Client: The target is the head-to-tail stopper from Halorubrum tailed virus: MIPNRWTHRLTVERETDSAGTDEYGQPLPGGSETVIGDEPVRYRPESTEYVRTETVERVQRAATVVTRGHLFGELQEGDTLELTPLGGGTTISDVEVVGVEPQYGRHKRPTSLVIEVDGV

The starting nanobody, numbered sequentially along its chain, is: QVQLVESGGGLVQAGGSLRLSCAASGRTDDILTMGWFRQAPGKERDIVAAIYWSSGSTYYADSVKGRFTISRDNAKNTVYLQMNSLKPEDTAVYYCNADLFDDDTDRIYDSWGQGTQVTVSS

Predicted starting complex, target first:
């Protein structure tokens, strides 16, 4: 028996509208809400590329998170991800959703999602 | 590898009911979605119903909504199709299908059962 290769637990938070205004009518900072909690996912980091000029610069390529398809419609660009390794270790925080790509099998609804993410 | 075995087909009068079963064996941890397709003579194989394995969320073709119900038993790795109010146009070979995750490629692949005949007489 070969176990499923889920690598991380996913938590997704979404910015909410402003919590109102201050005494001068200026918007207060918005809060956030958890839209998905404790979802097993497969995280694949992308490559990091050094660009040589007069100084060395790092160019990060987007990484991906692969999820099950039942989450289709639950994620959107701008959501913030937290990824915690299933085997223990350092949580990756402040990961942003930049795109959600459904993968369709035969059943006319997404079977999995490939989520493009941006590192911080 | 996943193997799918259908059962429960047969001959039934219009207005009658049948219950199909599809048991999955082998590498069943890879299953993401299971469902039923059907193929009438001279026609293409069309989706009937599907169920997400983990969440239980379902999908139905318009032609069967309200008459057919897909369900699952995760402990037995089995999906069911309850077919009520059967019509002659439901006559077809019914196939079980599973979409599976390949963790080497991060791609989806599928597996088919051998099919079970359902015949609805008028």

Consultant: Every structure and outcome here is computed, and none is confirmed by experiment.

Client: Tell me what S55N does to affinity for the target.

Consultant: It raises predicted affinity. In the binder's CDR2, S55 rests against target H70, whereas N55 only grazes it. Neighbouring S54 picks up contact with H70, and binder Y52 loses target P110. These shifts don't clearly explain the gain. The mutant becomes the parent sequence.

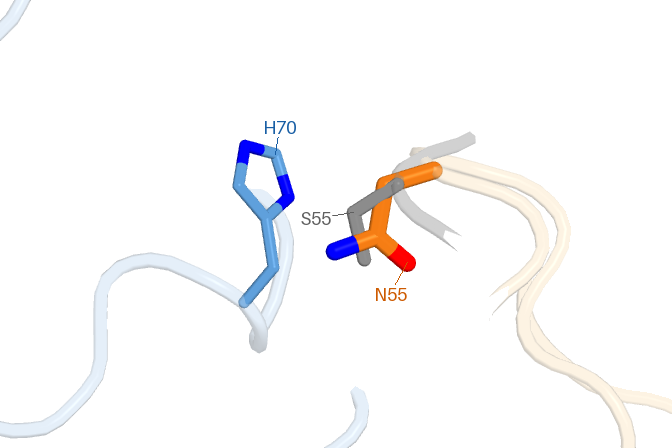
S55N beside target H70, with the old side chain gray, the new one orange and target residues blue. In every panel, a dashed line is a polar contact in that particular model; the description keeps to bonds found in a majority of the models.

Client: Can the mutant with D99E and R107E out-bind the parent sequence?

Consultant: No, it is predicted to fall far short, with no reliable binding pose. Both positions are in CDR3. D99 hydrogen-bonds to the backbone of target R106 and touches target H107 and T111. Binder R107 forms a salt bridge with target E101 and a hydrogen bond with target Q103. A longer acid may crowd the first site, and reversing the charge may repel E101, but either change could be responsible. Neither is kept.

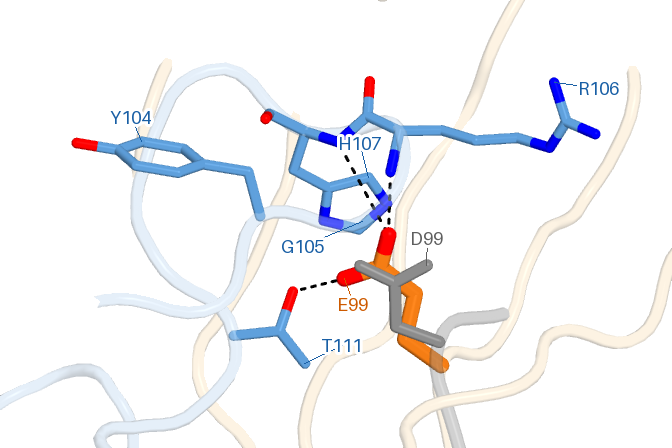
D99E with target Y104, G105, R106, H107 and T111.

Client: Does S54Y weaken or strengthen the binder's grip?

Consultant: It strengthens the modelled grip. S54 touches target R68 and H70 and hydrogen-bonds to the latter. Tyrosine gives up that bond but lies across R68, G69 and H70. Binder G35, Y52 and D99 also gain contacts with target H107, although binder N97 loses its hydrogen bond there. The ring's broader surface may help, as may the rearrangement around H107. S54Y joins the parent sequence.

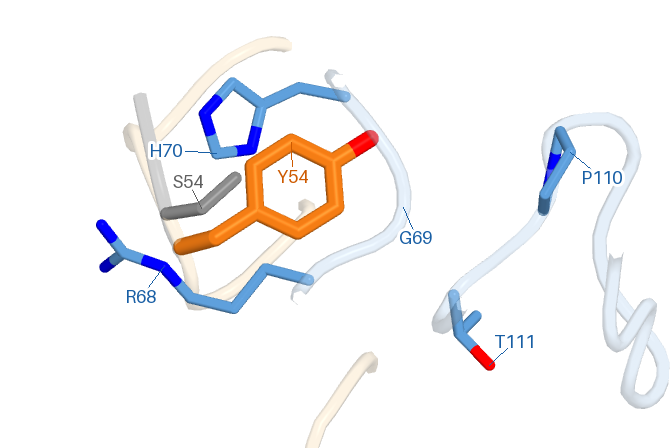
S54Y with target R68, G69, H70, P110 and T111.

Client: Would T33A with Y54G hurt the grip?

Consultant: No, the pair is expected to improve it. In CDR1, A33 touches target H107 and T111 just as threonine does, while G54 gives up nearly all of the ring's contact. Binder L32 now reaches target W6, N55 settles against target H70, and D99 hydrogen-bonds to target T111, though binder D103 loses its salt bridge to target R5. Smaller residues may let the loops seat better, but neither change can take the credit alone. Both are carried forward.

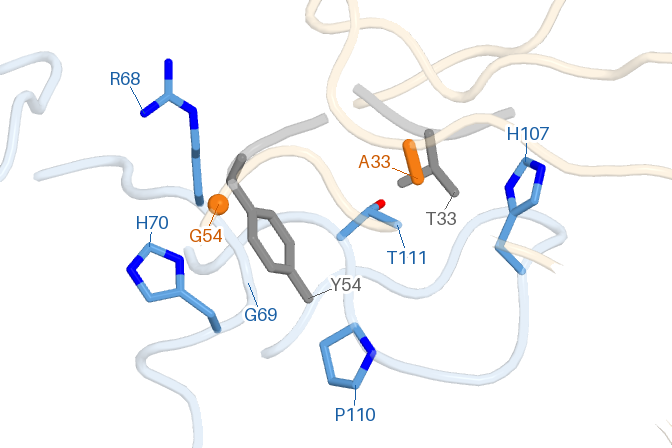
Y54G and T33A with target R68, G69, H70, H107, P110 and T111.

Client: Judge the mutant with G54S and R107K: does binding drop?

Consultant: Yes, predicted binding drops sharply. Serine restores contact with target R68 and the hydrogen bond to target H70. Binder residue 107 only skims target Q103 here, whether arginine or lysine. Meanwhile binder L32 loses target W6, and A33 loses target T111. A local hydrogen bond may not make up for a poorer fit of CDR1, though the blame can't be divided. The parent sequence stands.

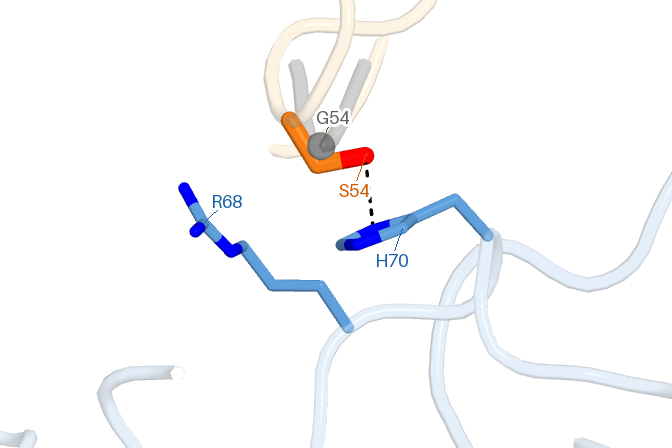
G54S with target R68 and H70.

Client: Does the mutant with T28S and N55V bind more tightly than the parent sequence?

Consultant: No, less tightly, by prediction. In CDR1, T28 brushes target R5, while serine makes no lasting contact. V55 sits against target H70 as asparagine does. Binder I108 gains a backbone hydrogen bond to target Q103, but A33 loses target T111 and framework I47 loses target K108. Those losses may matter, though their cause is unclear. Both changes are dropped.

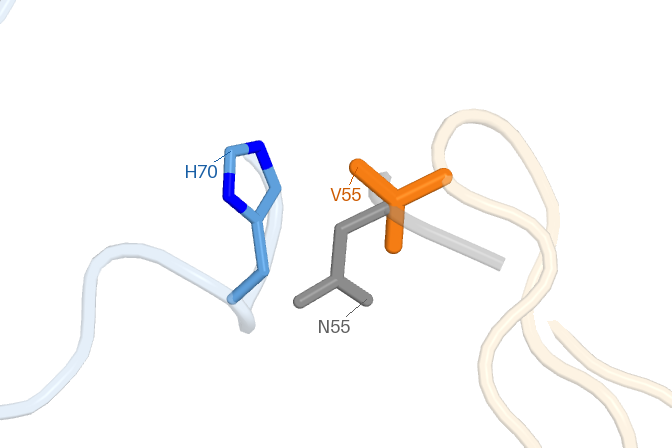
N55V beside target H70.

Client: Tell me what Y52Q with I108G does to affinity.

Consultant: It greatly lowers predicted affinity, leaving no trustworthy pose. Y52, in CDR2, lies against target H107, R109 and T111 and hydrogen-bonds to the backbone of the first two. I108, in CDR3, rests on target Q103 and Y104. Glutamine lacks the flat ring and glycine has no side chain, so the pair probably removes support from both sides of one target loop. Neither is kept.

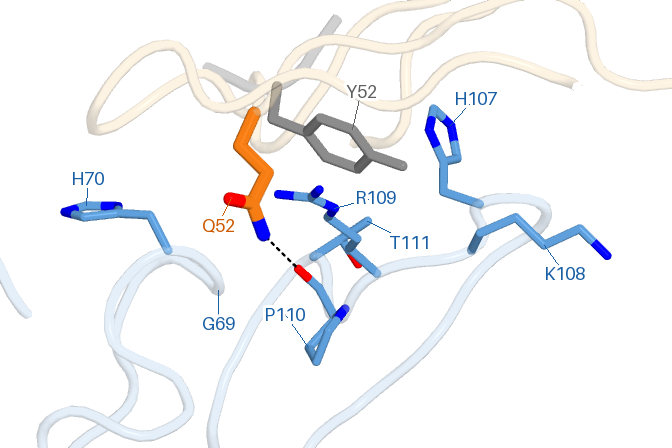
Y52Q with target G69, H70, H107, K108, R109, P110 and T111.

Client: Can M34H out-bind the parent sequence?

Consultant: No, it falls short in the prediction. Either residue at this CDR1 position hardly meets target H107. Binder Y52 gains a hydrogen bond to H107 but loses one to target R109, A50 loses H107, and N97 loses target R106. Binder R27 also comes near the like charge of target R5. This methionine usually points into a nanobody's core, so a polar ring may disturb the surface from beneath. M34 stays.

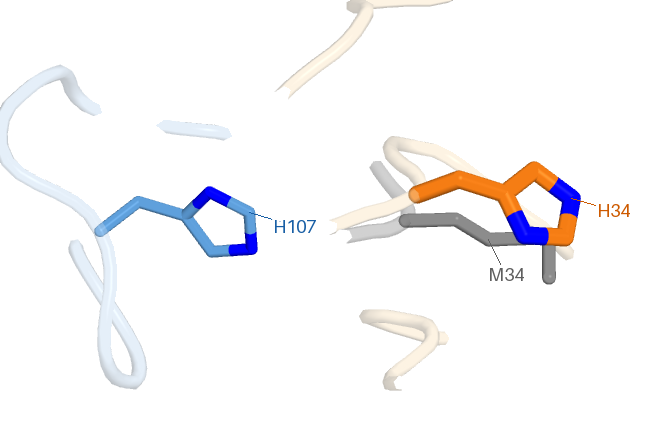
M34H beside target H107.

Client: Does D99T weaken or strengthen the grip?

Consultant: Neither, the predicted grip is essentially unchanged. Threonine keeps the hydrogen bond to target H107 and still touches target T111, but gives up aspartate's bonds to T111 and the R106 backbone. New hydrogen bonds, from binder R45 to target R106 and from Y52 to H107, may compensate. This suggests a short polar residue can serve without a charge. The parent sequence keeps D99.

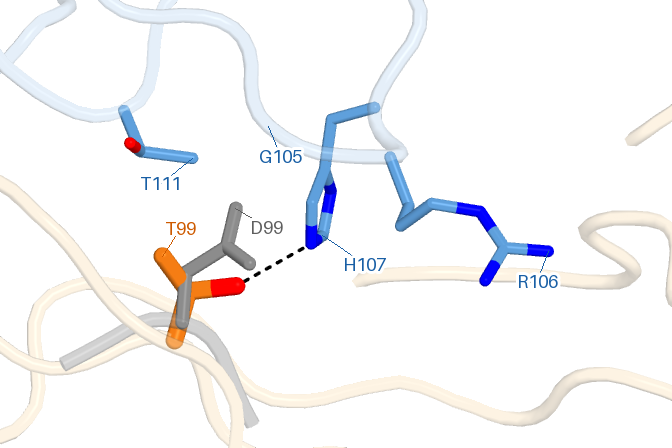
D99T with target G105, R106, H107 and T111.

Client: Would D110A hurt the grip?

Consultant: Yes, it is expected to weaken binding. D110, in CDR3, lies against target R106 and forms a salt bridge with it, while alanine has no stable contact. Binder A33, A50 and Y52 also lose contacts along that target loop. The acid probably helps hold the arginine in place, and D110 stays.

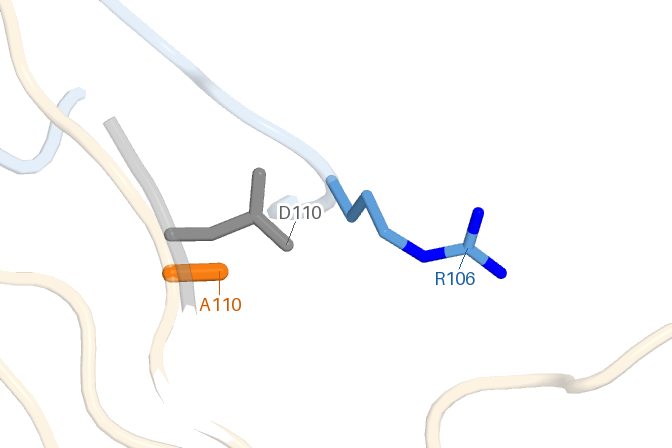
D110A beside target R106.

Client: Judge the mutant with D29F and S57N: does binding drop?

Consultant: Yes, modelled binding drops. In CDR1, D29 makes a backbone hydrogen bond to target R5, whereas phenylalanine only brushes R5 and P3. Position 57, in CDR2, grazes target R109 either way. Binder D103 regains its salt bridge to R5, yet a large hydrophobic ring with little to cover may be a poor fit. The changes aren't separated, and both are dropped.

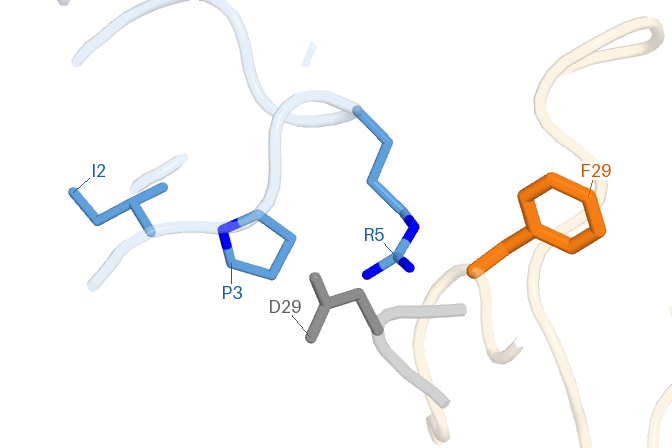
D29F with target I2, P3 and R5.

Client: Does A33V bind more tightly than the parent sequence?

Consultant: No, about as tightly, as computed. Valine touches target H107 and T111 as alanine does. Binder L32 gains target R68, while Y52 stops resting on H107 and T111, so the extra bulk seems only to trade contacts. A33 stays.

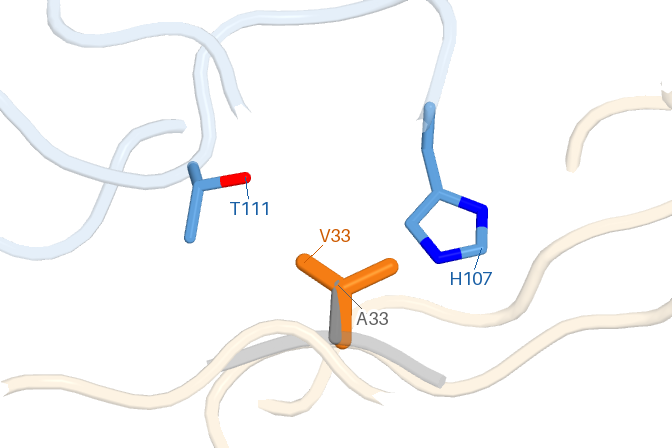
A33V with target H107 and T111.

Client: Tell me what D30E with F101L does to affinity.

Consultant: It raises predicted affinity. In CDR1, D30 forms a salt bridge with target R5. The longer E30 still touches R5, but hydrogen-bonds to target W6 and pairs with target R68. In CDR3, F101 contacts target R5, R42 and V66, while leucine sits against W6 and V66. Binder D103 trades a backbone bond to R42 for a salt bridge. The acid's reach and leucine's fit on a hydrophobic patch could both contribute, and both enter the parent sequence.

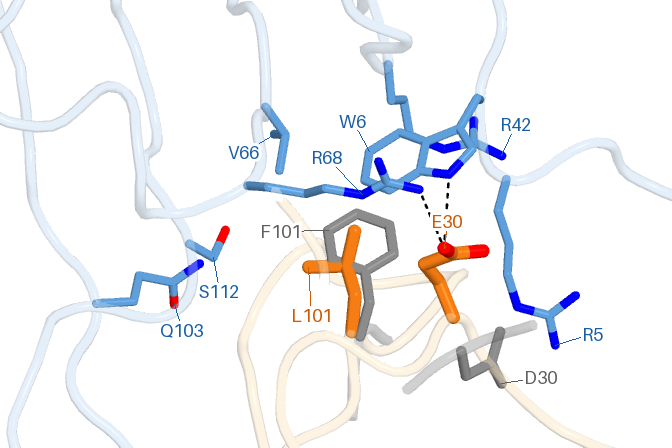
F101L and D30E with target R5, W6, R42, V66, R68, Q103 and S112.

Client: Can the mutant with D29S and N55G out-bind the parent sequence?

Consultant: No, the prediction is a tie. Serine loses the salt bridge D29 now makes with target R5, and glycine gives up most of N55's contact with target H70. Both contacts appear dispensable in this setting, but the parent sequence stays as it is.

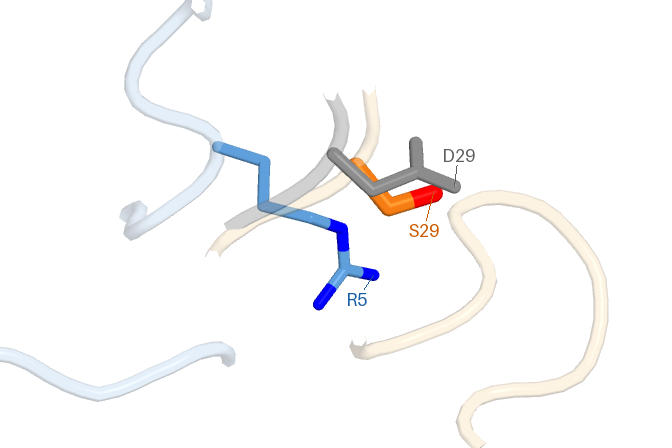
D29S beside target R5.

Client: Does T28D with G54L weaken or strengthen the grip?

Consultant: It weakens the predicted grip greatly. D28 loses threonine's backbone hydrogen bond to target R5. Leucine contacts target R68 and H70 more fully than glycine, but binder E30 loses its bond to target W6, A33 loses target T111, and N55 loses H70. Since tyrosine at 54 helps in an earlier parent sequence, bulk alone is an unsafe explanation, and T28D may share the blame. Neither is kept.

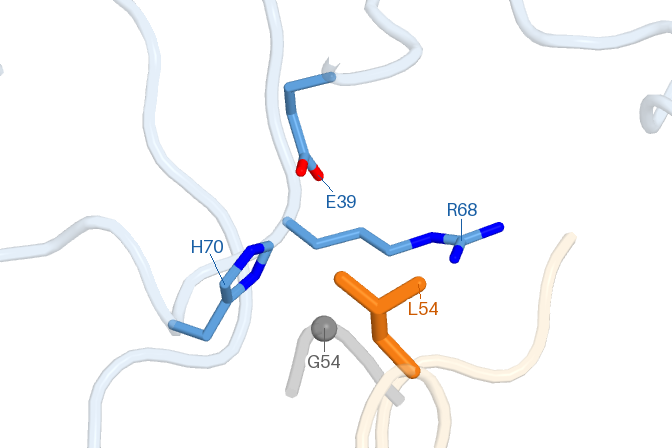
G54L with target E39, R68 and H70.

Client: Which design is best overall, and what does this target want?

Consultant: The best carries D30E, T33A, S54G, S55N and F101L, and is predicted to bind far better than the start: QVQLVESGGGLVQAGGSLRLSCAASGRTDEILAMGWFRQAPGKERDIVAAIYWGNGSTYYADSVKGRFTISRDNAKNTVYLQMNSLKPEDTAVYYCNADLLDDDTDRIYDSWGQGTQVTVSS

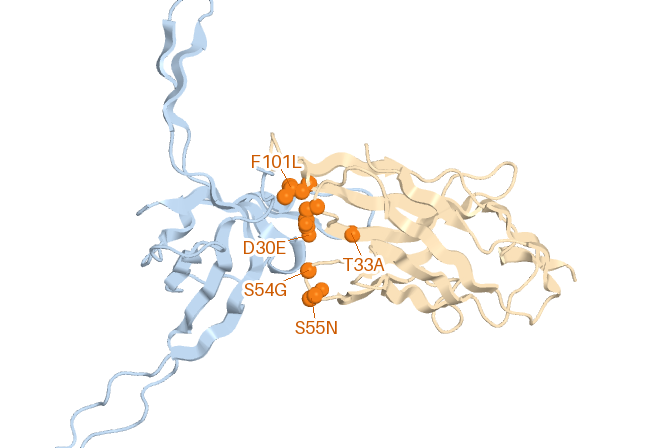
The whole final complex, with the target pale blue, the binder pale orange and side chains that differ from the start as orange spheres.

The predictions favor enclosing the target's loop from Q103 to T111. The binder does this with aromatic F37, Y52, Y59 and W112, hydrophobic I47 and I108, a small residue at 33 and a short polar one at 99. They also favor acids facing the target's arginines: binder D110 with R106, E30 with R68, D103 with R42 and D106 with R44. Binder R107 supplies a positive charge for target E101, and L101 covers target W6 and V66. Of these, the D110 pairing has the most direct support, while many others rest on paired changes or modelled contacts alone.

The predictions argue against removing the acid at 110 or putting histidine at 34. Less certainly, they disfavor stripping down Y52 and I108, combining glutamates at 99 and 107, placing phenylalanine at 29, or replacing T28 or G54 in this final setting. Extra contact at one position is no gain if the neighbouring loops lose their fit.